# Shaping a nanobody against a CarD family regulator

The target is a CarD family transcriptional regulator from Myxococcota.

Target sequence: MLRVLGKDMTLMVPMSNADSVGLRNLITNEQVEEVYEVLRKRGEKISTATWNRRHREYMDKIRTGSLAKIATVLRDLYLLRGDKDLSYGERNMLETARALLIQELALVKEKTEDEVEKEIEAMFT

Starting nanobody, numbered sequentially along the chain: QVQLQESGGGLVQAGGSLRLSCAASGNTESIESSGWYRQAPGKEREFVAGISRGGRTDYADSVKGRFTISRDNAKNTVYLQMNSLKPEDTAVYYCAVLLRGVRTRPPGSDYWGQGTQVTVSS

Co-folded model of the target and the binder:
């Protein structure tokens, strides 16, 4: 049973309680590279479904705890419109996905969260 | 820091209307989006309505067409106009904000108001 970091978050994100802080280095360099491959991917069809349906699909992906699936959510929301004003729901989802990814990637790459955030944002500018 | 204060709750008969207010103070320049959630007894807190800095609104399906979120930037206040109220709308309503940029925060640094009770009687 997992809790997503942040305000007012009722989202449950699976995490292994036995794999918490002390076991985060189980993520491999191959898994990090997979996440970055997902973030770089372009040309995939972005769903034309309504926000309510897309929200449900994104929540399902985040709920899996898979960093590759969470990266897909983040990529889709960044590509939706980099400078467009996101709705409350879209912003909340983007910030949640970003926080989860940055926290894990910073630990594995031995970088600050700010450094990882800048790397990710550079992929979408 | 941002502080949020809700007002406008109360007891109303079904079919009636209420307007909730959420006044923000402190570092309000950092607010990217404002919204309302509600929590009925025995249920989890659920999203009701949100408004972005640019004015985009979004609503839970259960309230679309009945509730309207709006903002007065001069007063740093967000409103929830609730029309055609139903007993199912009975809940504590919480104002919430999303700040620009994701930040890791210590536990207890939530940007929620303290809540205002709305009770809809039949």
């Amino acid at each position: 049973m997992l809790r997503v970091l942040g305000k007012d978050m009722t989202l449950m994100v699976p995490m292994s309680n036995a794999d918490s802080v002390g076991l985060r280095n189980l993520i491999t360099n191959e898994q990090v590279e997979e996440v970055y491959e997902v973030l770089r991917k372009r040309g995939e069809k972005i769903s034309t479904a309504t926000w309510n349906r897309r929200h449900r699909e994104y929540m399902d992906k985040i709920r899996t705890g898979s960093l590759a699936k969470i990266a897909t959510v983040l990529r889709d929301l960044y590509l939706l419109r980099g400078d467009k004003d996101l709705s409350y729901g879209e912003r909340n989802m983007l910030e949640t996905a970003r926080a989860l990814l940055i926290q894990e990637l910073a630990l594995v790459k031995e970088k600050t969260e700010d450094e990882v955030e800048k790397e990710i944002e550079a992929m979408f500018t | 820091q941002v502080q949020l204060q809700e007002s406008g709750g109360g007891l109303v008969q079904a079919g009636g209307s209420l307007r909730l207010s959420c006044a923000a103070s402190g570092n309000t320049e950092s607010i990217e989006s404002s919204g309302w959630y509600r929590q009925a007894p025995g249920k989890e807190r659920e999203f009701v309505a949100g408004i972005s800095r640019g004015g985009r609104t979004d609503y839970a399906d259960s309230v679309k067409g009945r509730f309207t979120i709006s903002r007065d930037n001069a007063k740093n206040t967000v409103y929830l106009q609730m029309n055609s109220l139903k007993p199912e709308d009975t809940a504590v309503y919480y104002c919430a904000v999303l700040l620009r940029g994701v930040r890791t925060r210590p536990p207890g640094s939530d940007y929620w108001g303290q809540g205002t009770q709305v009770t809809v009687s039949s």

Structures and outcomes alike were computed rather than measured, with each effect inferred by comparing predicted interfaces.

## The CDR loops and the surface around the target's Tyr88

Round 1 changed Pro106 to Leu, Pro107 to Arg and Gly108 to Leu, and ranked far lower than the starting design. None of these CDR3 positions had held a steady target contact, and the variant could not be placed with confidence. Replacing prolines and glycine can reshape a loop, but the contacts did not explain the drop.

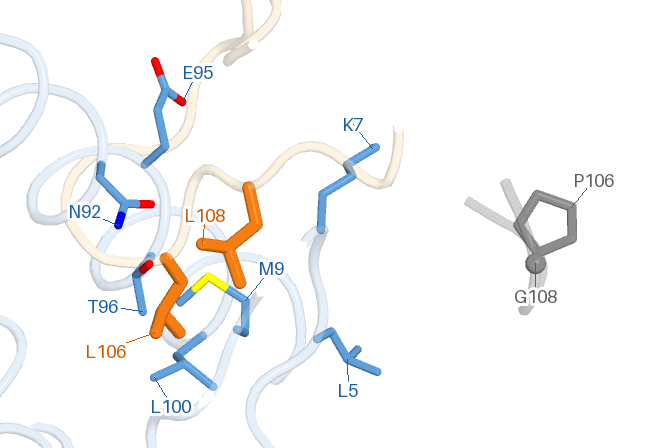
Gly108 to Leu and Pro106 to Leu on the earlier pose, near the target's Asn92 and Glu95, with old side chains gray, new ones orange and target residues blue. Throughout, dashed lines are the polar contacts of just the one model drawn; the discussion ignores those that don't recur across predictions.

In round 2, Ser52 to Thr, Leu98 to Ile and Tyr111 to Asp gave what was expected to be a weaker binder, with an uncertain pose. Ser52 in CDR2 had hydrogen-bonded to the target's Asp85, while Leu98 in CDR3 had rested against its Tyr88, Arg91 and Asn92. Both replacements branch near the backbone, which may have disturbed the fit.

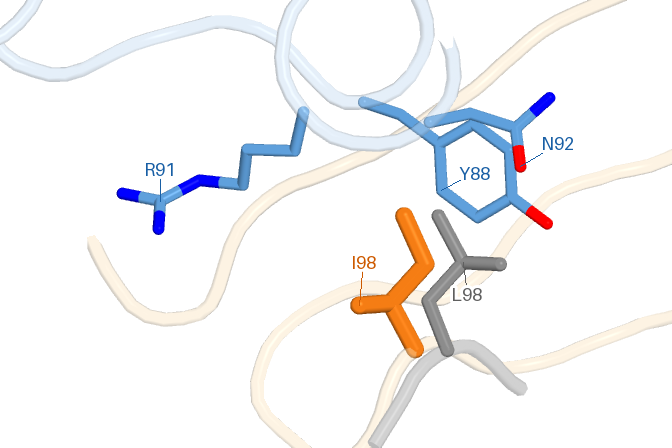
Leu98 to Ile, beside the target's Tyr88, Arg91 and Asn92.

Ser33 to Asn, Gly50 to Gln and Ser52 to Arg, in round 3, were predicted to diminish binding sharply. No reliable pose emerged. Ser33 in CDR1 had leaned on the target's Tyr88 and Gly50 had grazed it, so larger side chains may have crowded the ring or the neighboring Asp85.

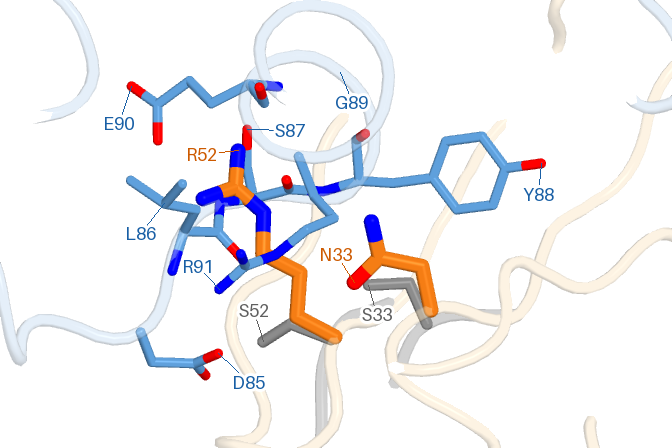
Ser52 to Arg and Ser33 to Asn on the earlier pose, by the target's Asp85 and Tyr88.

Round 4 combined Glu32 to Gln, Gly54 to Lys and Gly55 to Lys, and ranked much lower, its placement unresolved. Glu32 in CDR1 had formed a salt bridge with the target's Arg91, which neutral glutamine cannot do. The glycines had lain by the target's Asp85, Gly54 bonding through its backbone, and lysines might have strained that turn.

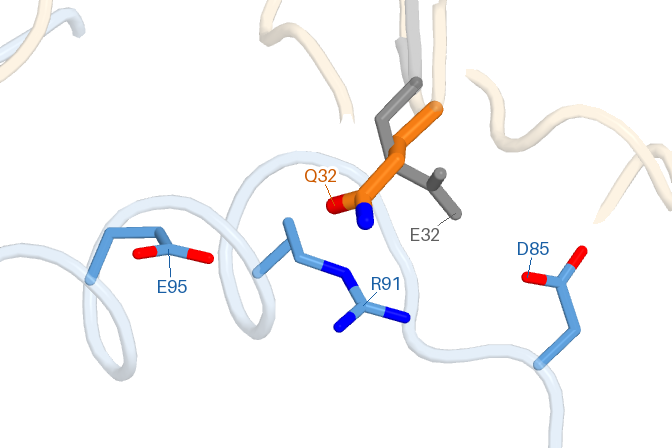
Glu32 to Gln, with the target's Asp85, Arg91 and Glu95.

With Ile51 to Thr, Gly54 to Leu and Tyr111 to Ile, round 5 was far less likely to bind, by the model. Of these positions, only Gly54 had made a firm contact, its hydrogen bond to the target's Asp85. Glycine's backbone freedom may have mattered there, though no dependable pose was available to show it.

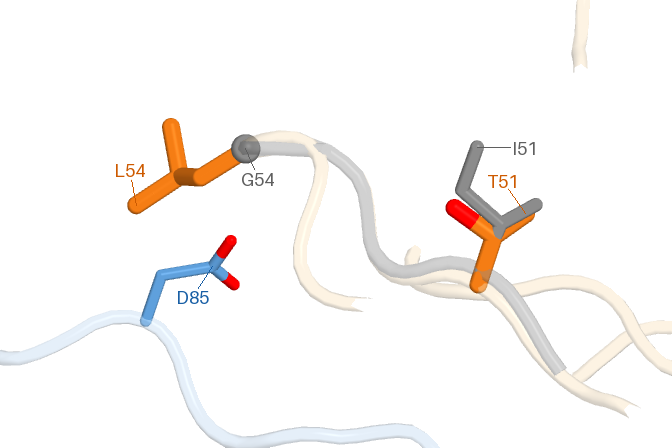
Gly54 to Leu and Ile51 to Thr on the earlier pose, with the target's Asp85.

Round 6 tried Gly50 to Arg, Leu98 to Asn and Asp110 to Glu, and predicted binding fell steeply. The complex was poorly defined. Arginine added bulk near the target's Tyr88, while asparagine replaced the nonpolar side chain that had covered it, and either could have been costly.

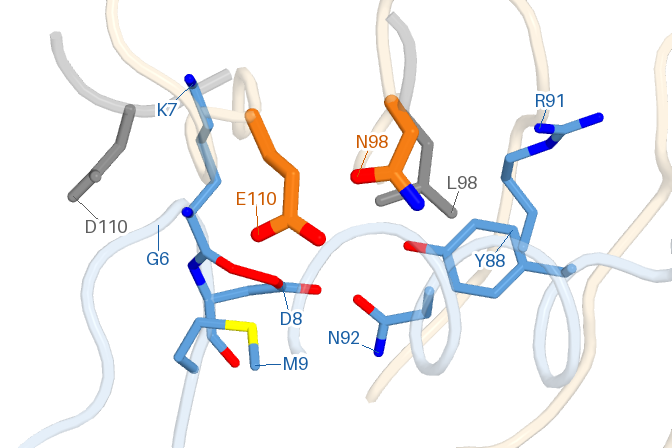
Leu98 to Asn and Asp110 to Glu on the earlier pose, near the target's Asp8, Tyr88 and Asn92.

Arg56 to Val, Leu98 to Pro and Tyr111 to Asn ranked far lower in round 7, without a trustworthy pose, so the starting design remained the running best. Arg56 in CDR2 had formed a salt bridge with the target's Glu90 and a hydrogen bond to its Asp85 backbone. Valine's side chain can make neither, and proline may also have distorted the base of CDR3.

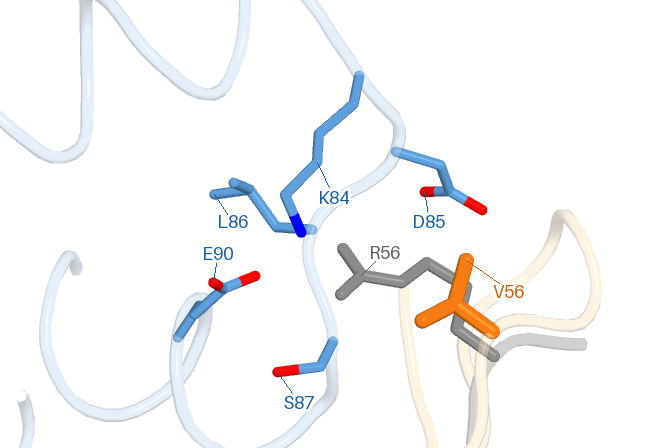
Arg56 to Val, by the target's Asp85, Ser87 and Glu90.

Round 8 introduced Ser33 to Ala, Thr104 to Ser and Asp110 to Lys, and ranked higher, becoming the running best. Alanine kept serine's contact with the target's Tyr88, suggesting that the hydroxyl was dispensable. Position 104 gave up faint contacts, while Lys110 brushed the target's Asp8, Met9, Tyr88 and Asn92, where Asp110 had made nothing steady. A positive charge may have suited the nearby aspartate, but the pose also shifted, and no single mutation could be credited.

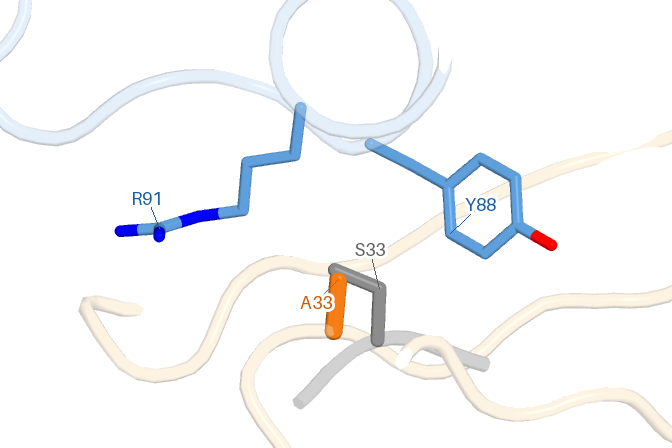
Ser33 to Ala, beside the target's Tyr88 and Arg91.

In round 9, Gly35 to Tyr, Ile51 to Val and Gly101 to Ala produced a much weaker expected binder that could not be positioned reliably. Binder positions 35 and 51 had skimmed the target's Tyr88, and Gly101 its Glu117. A tyrosine ring may have been too large for a space previously filled by glycine.

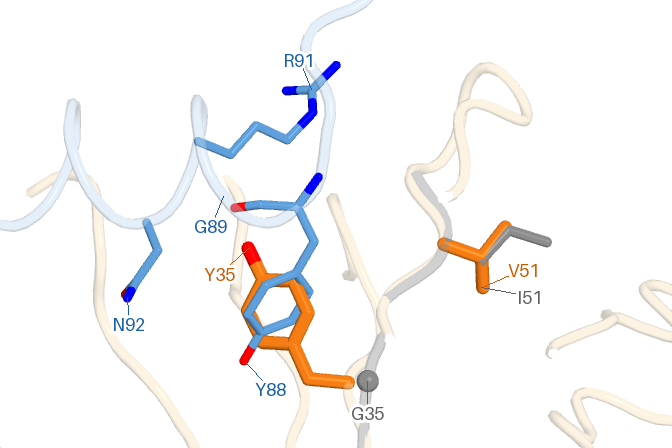
Gly35 to Tyr and Ile51 to Val on the earlier pose, near the target's Tyr88 and Arg91.

## CDR3 and the target's helices around Glu95 and Glu117

Round 10 made Val102 to Pro, Pro107 to Arg and Gly108 to Leu, which were predicted to boost binding and were carried forward. Pro107 had touched the target's Ile102, whereas Arg107 formed salt bridges with its Asp114 and Glu117. Leu108 kept glycine's backbone hydrogen bond to the target's Glu95 and added side-chain packing there. Position 102 stayed out of steady contact. Arg107 and Leu108 had also appeared in round 1, so their value seemed to depend on the surrounding sequence.

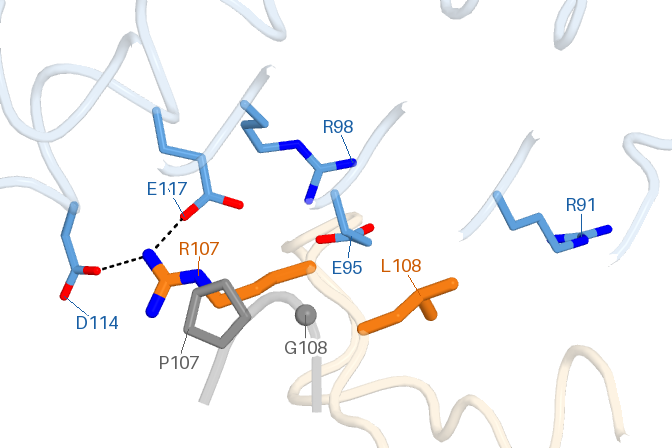
Pro107 to Arg and Gly108 to Leu, with the old binder on the new pose, by the target's Glu95, Asp114 and Glu117.

Ala96 to Asn, Pro106 to Arg and Arg107 to Asp left round 11 less likely to bind than the running best, by the model. Asn96 turned a faint touch on the target's Tyr88 into packing and a hydrogen bond. However, position 106 lost its hold on the target's Arg98 and Glu121, and the salt bridges from position 107 vanished. Aspartate would be repelled by that acidic patch, and these losses probably outweighed the gain.

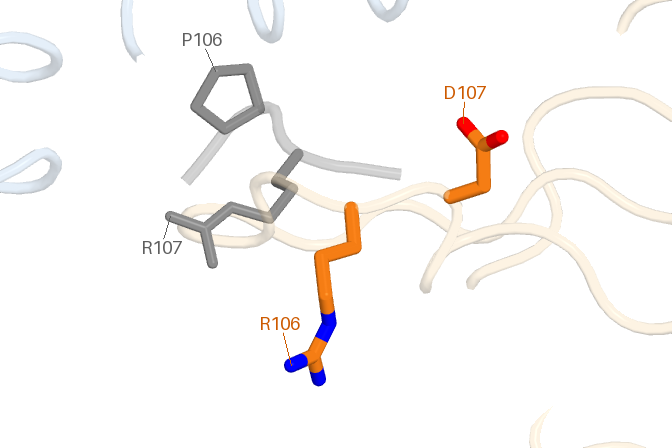
Pro106 to Arg and Arg107 to Asp, with the old binder on the new pose and no target residue close enough to draw.

Round 12 brought Gly101 to Ser, Arg103 to Thr and Pro106 to Leu, and the design ranked higher, taking over as the running best. Leu106 lost proline's backbone hydrogen bond to the target's Arg98, but still nestled against Arg98 and Glu121 and also reached the ring of Tyr78, a natural partner for a nonpolar side chain. Ser101 made no steady contact, and Thr103 only grazed the target's Glu121. Meanwhile, the binder's Ser104 gained hydrogen bonds to the target's Glu117 and Glu121, so the benefit may have come from the loop settling as a whole.

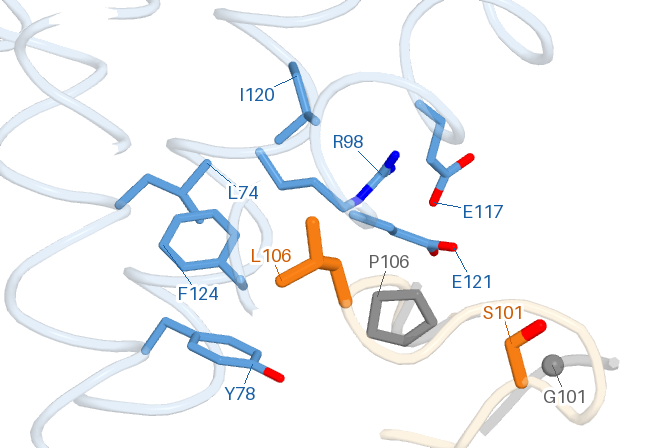
Pro106 to Leu and Gly101 to Ser, near the target's Tyr78, Arg98 and Glu121.

## Both ends of the interface, from the target's Asp85 to Glu121

In round 13, Arg56 to Gly, Leu108 to Gly and Lys110 to Asp were predicted to diminish binding greatly, and the pose became uncertain. The glycines removed side chains that had engaged the target's Glu90 from CDR2 and its Arg91 and Glu95 from CDR3. Lys110 had by then been hydrogen-bonding to the target's Asn92, so the damage could have been shared.

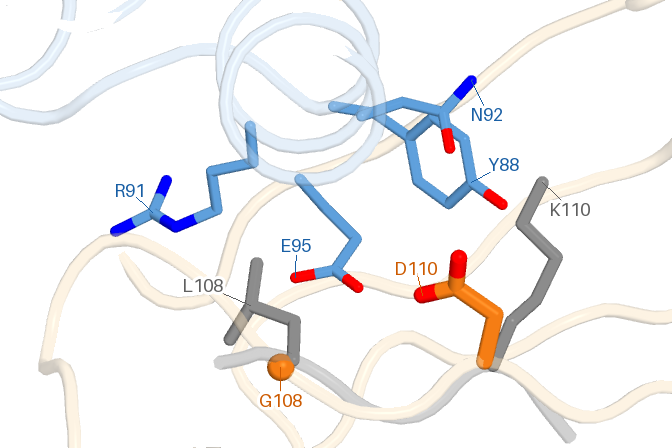
Lys110 to Asp and Leu108 to Gly on the earlier pose, by the target's Arg91, Asn92 and Glu95.

Round 14, with Arg56 to Lys, Asp58 to Ser and Leu98 to Val, ranked far lower and yielded no convincing complex. Lysine kept the charge but lacked arginine's broad hydrogen-bonding head. Asp58 had touched the target's Ser87 and bonded to its Gly89 backbone, and serine may have been too short to do so. Valine likewise offered less reach toward the target's Tyr88.

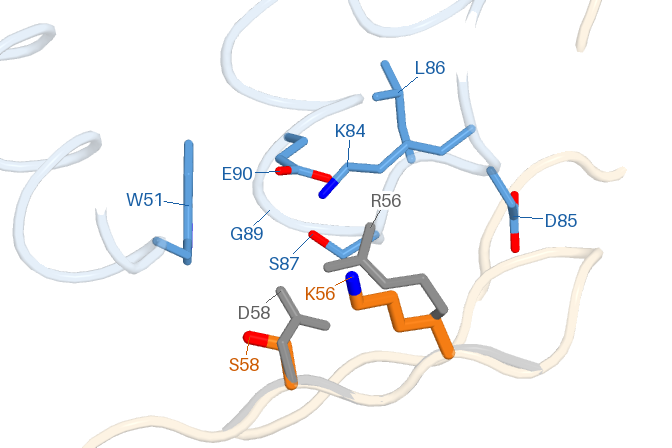
Arg56 to Lys and Asp58 to Ser on the earlier pose, by the target's Ser87, Gly89 and Glu90.

Ser52 to Pro, Leu106 to Lys and Leu108 to Ile made round 15 a far weaker binder in prediction, with its position in doubt. Proline removed the hydroxyl suited to the target's Asp85, lysine put a positive charge where leucine had met its Tyr78 and Arg98, and isoleucine altered the shape facing its Glu95. Any of these might have been responsible.

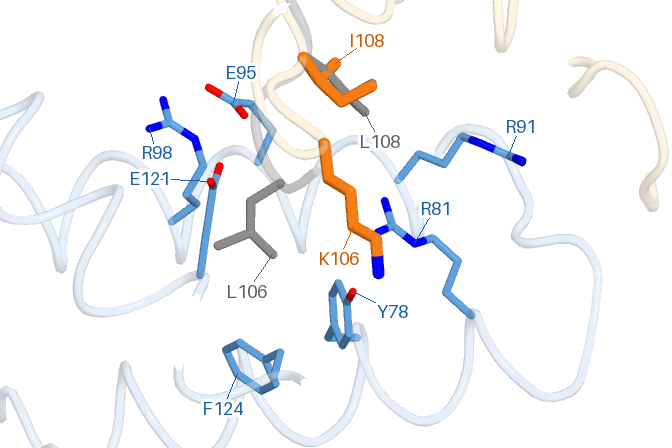
Leu106 to Lys and Leu108 to Ile on the earlier pose, near the target's Tyr78, Glu95 and Arg98.

Round 16 tested Glu32 to Tyr, Ala33 to Ile and Leu108 to Trp, and was much less likely to bind, by the model. No clear pose was found. Tyrosine gave up the charge that had paired with the target's Arg91, and the other replacements may have overfilled spaces by its Tyr88 and Glu95.

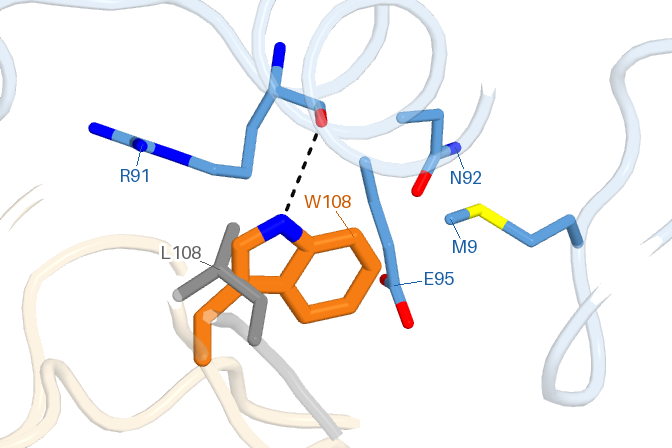
Leu108 to Trp, beside the target's Arg91, Asn92 and Glu95.

In round 17, Ser34 to Thr, Leu106 to Phe and Arg107 to Val ranked far below the running best. Position 34 still only skimmed the target's Tyr88. Phe106 retained the target's Tyr78 and Glu121, trading Arg98 for Arg81 and Phe124. Val107 touched the target's Glu117 but made no salt bridges, a plausible cause of the drop that also fitted round 11.

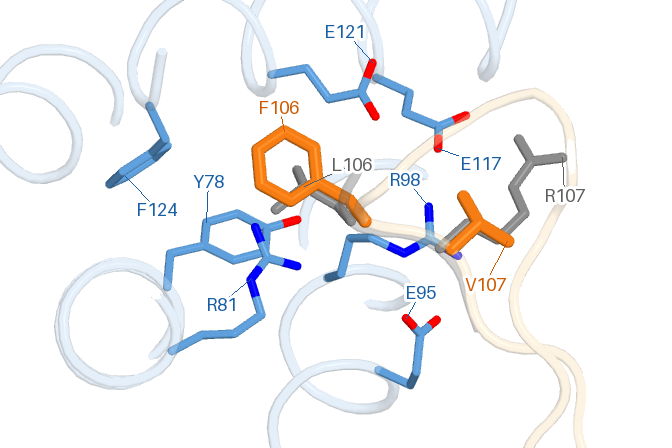
Leu106 to Phe and Arg107 to Val, by the target's Tyr78, Glu117 and Phe124.

Round 18 changed Gly50 to Leu, Leu98 to Asp and Leu106 to Met, and was predicted to diminish binding substantially. Met106 left the target's Arg98 and reached its Leu74 and Ile120. Leu50 pressed against the target's Tyr88, but Asp98 kept only a faint touch on its Arg91. The binder's Ala33 also lost contact with that tyrosine, and Tyr37 lost its hydrogen bond to it, suggesting that the cradle around the ring had been disrupted.

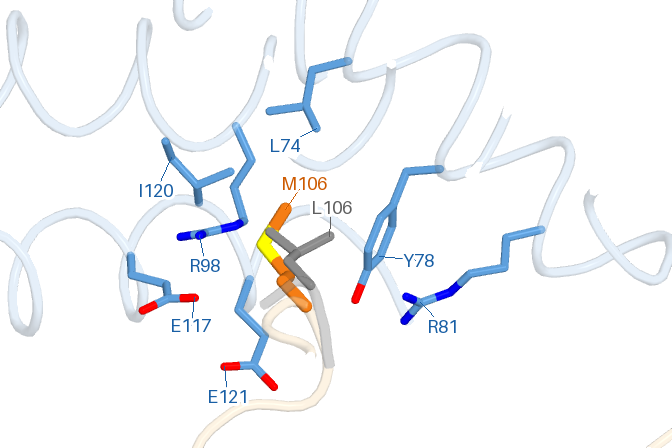
Leu106 to Met, among the target's Leu74, Tyr78, Ile120 and Glu121.

## What this target asks of a binder

The overall best was the round 12 design, which also carried the mutations of rounds 8 and 10. It ranked far higher than the start, and its predicted interface was moderately confident.

Final sequence: QVQLQESGGGLVQAGGSLRLSCAASGNTESIEASGWYRQAPGKEREFVAGISRGGRTDYADSVKGRFTISRDNAKNTVYLQMNSLKPEDTAVYYCAVLLRSPTSRLRLSKYWGQGTQVTVSS

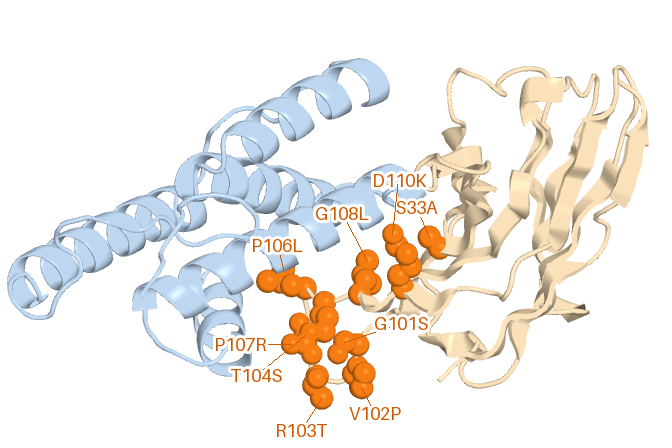
The whole final complex, with the target pale blue, the binder pale orange and side chains that differ from the start as orange spheres.

The predictions favored enclosing the target's Tyr88 with a small residue at binder position 33, the framework aromatics Tyr37 and Phe47, and Leu98. They also favored keeping the binder's polar anchors: Glu32 for the target's Arg91, Ser52 and Gly54 for its Asp85, Arg56 for its Glu90, and Asp58 for its Gly89 backbone.

Along CDR3, the preferred design offered Ser104 and a positive Arg107 to the target's acidic Asp114, Glu117 and Glu121 patch. It placed Leu106 against the target's Tyr78, Leu108 against its Glu95, and Lys110 at its Asn92.

Designs fared worse when they added bulk at binder positions 33, 35, 50 or 54, replaced Leu98, or gave up Glu32, Ser52, Arg56 or Arg107. Because mutations always came in groups, these preferences applied to combinations, and the same CDR3 residues could rank very differently in different surroundings.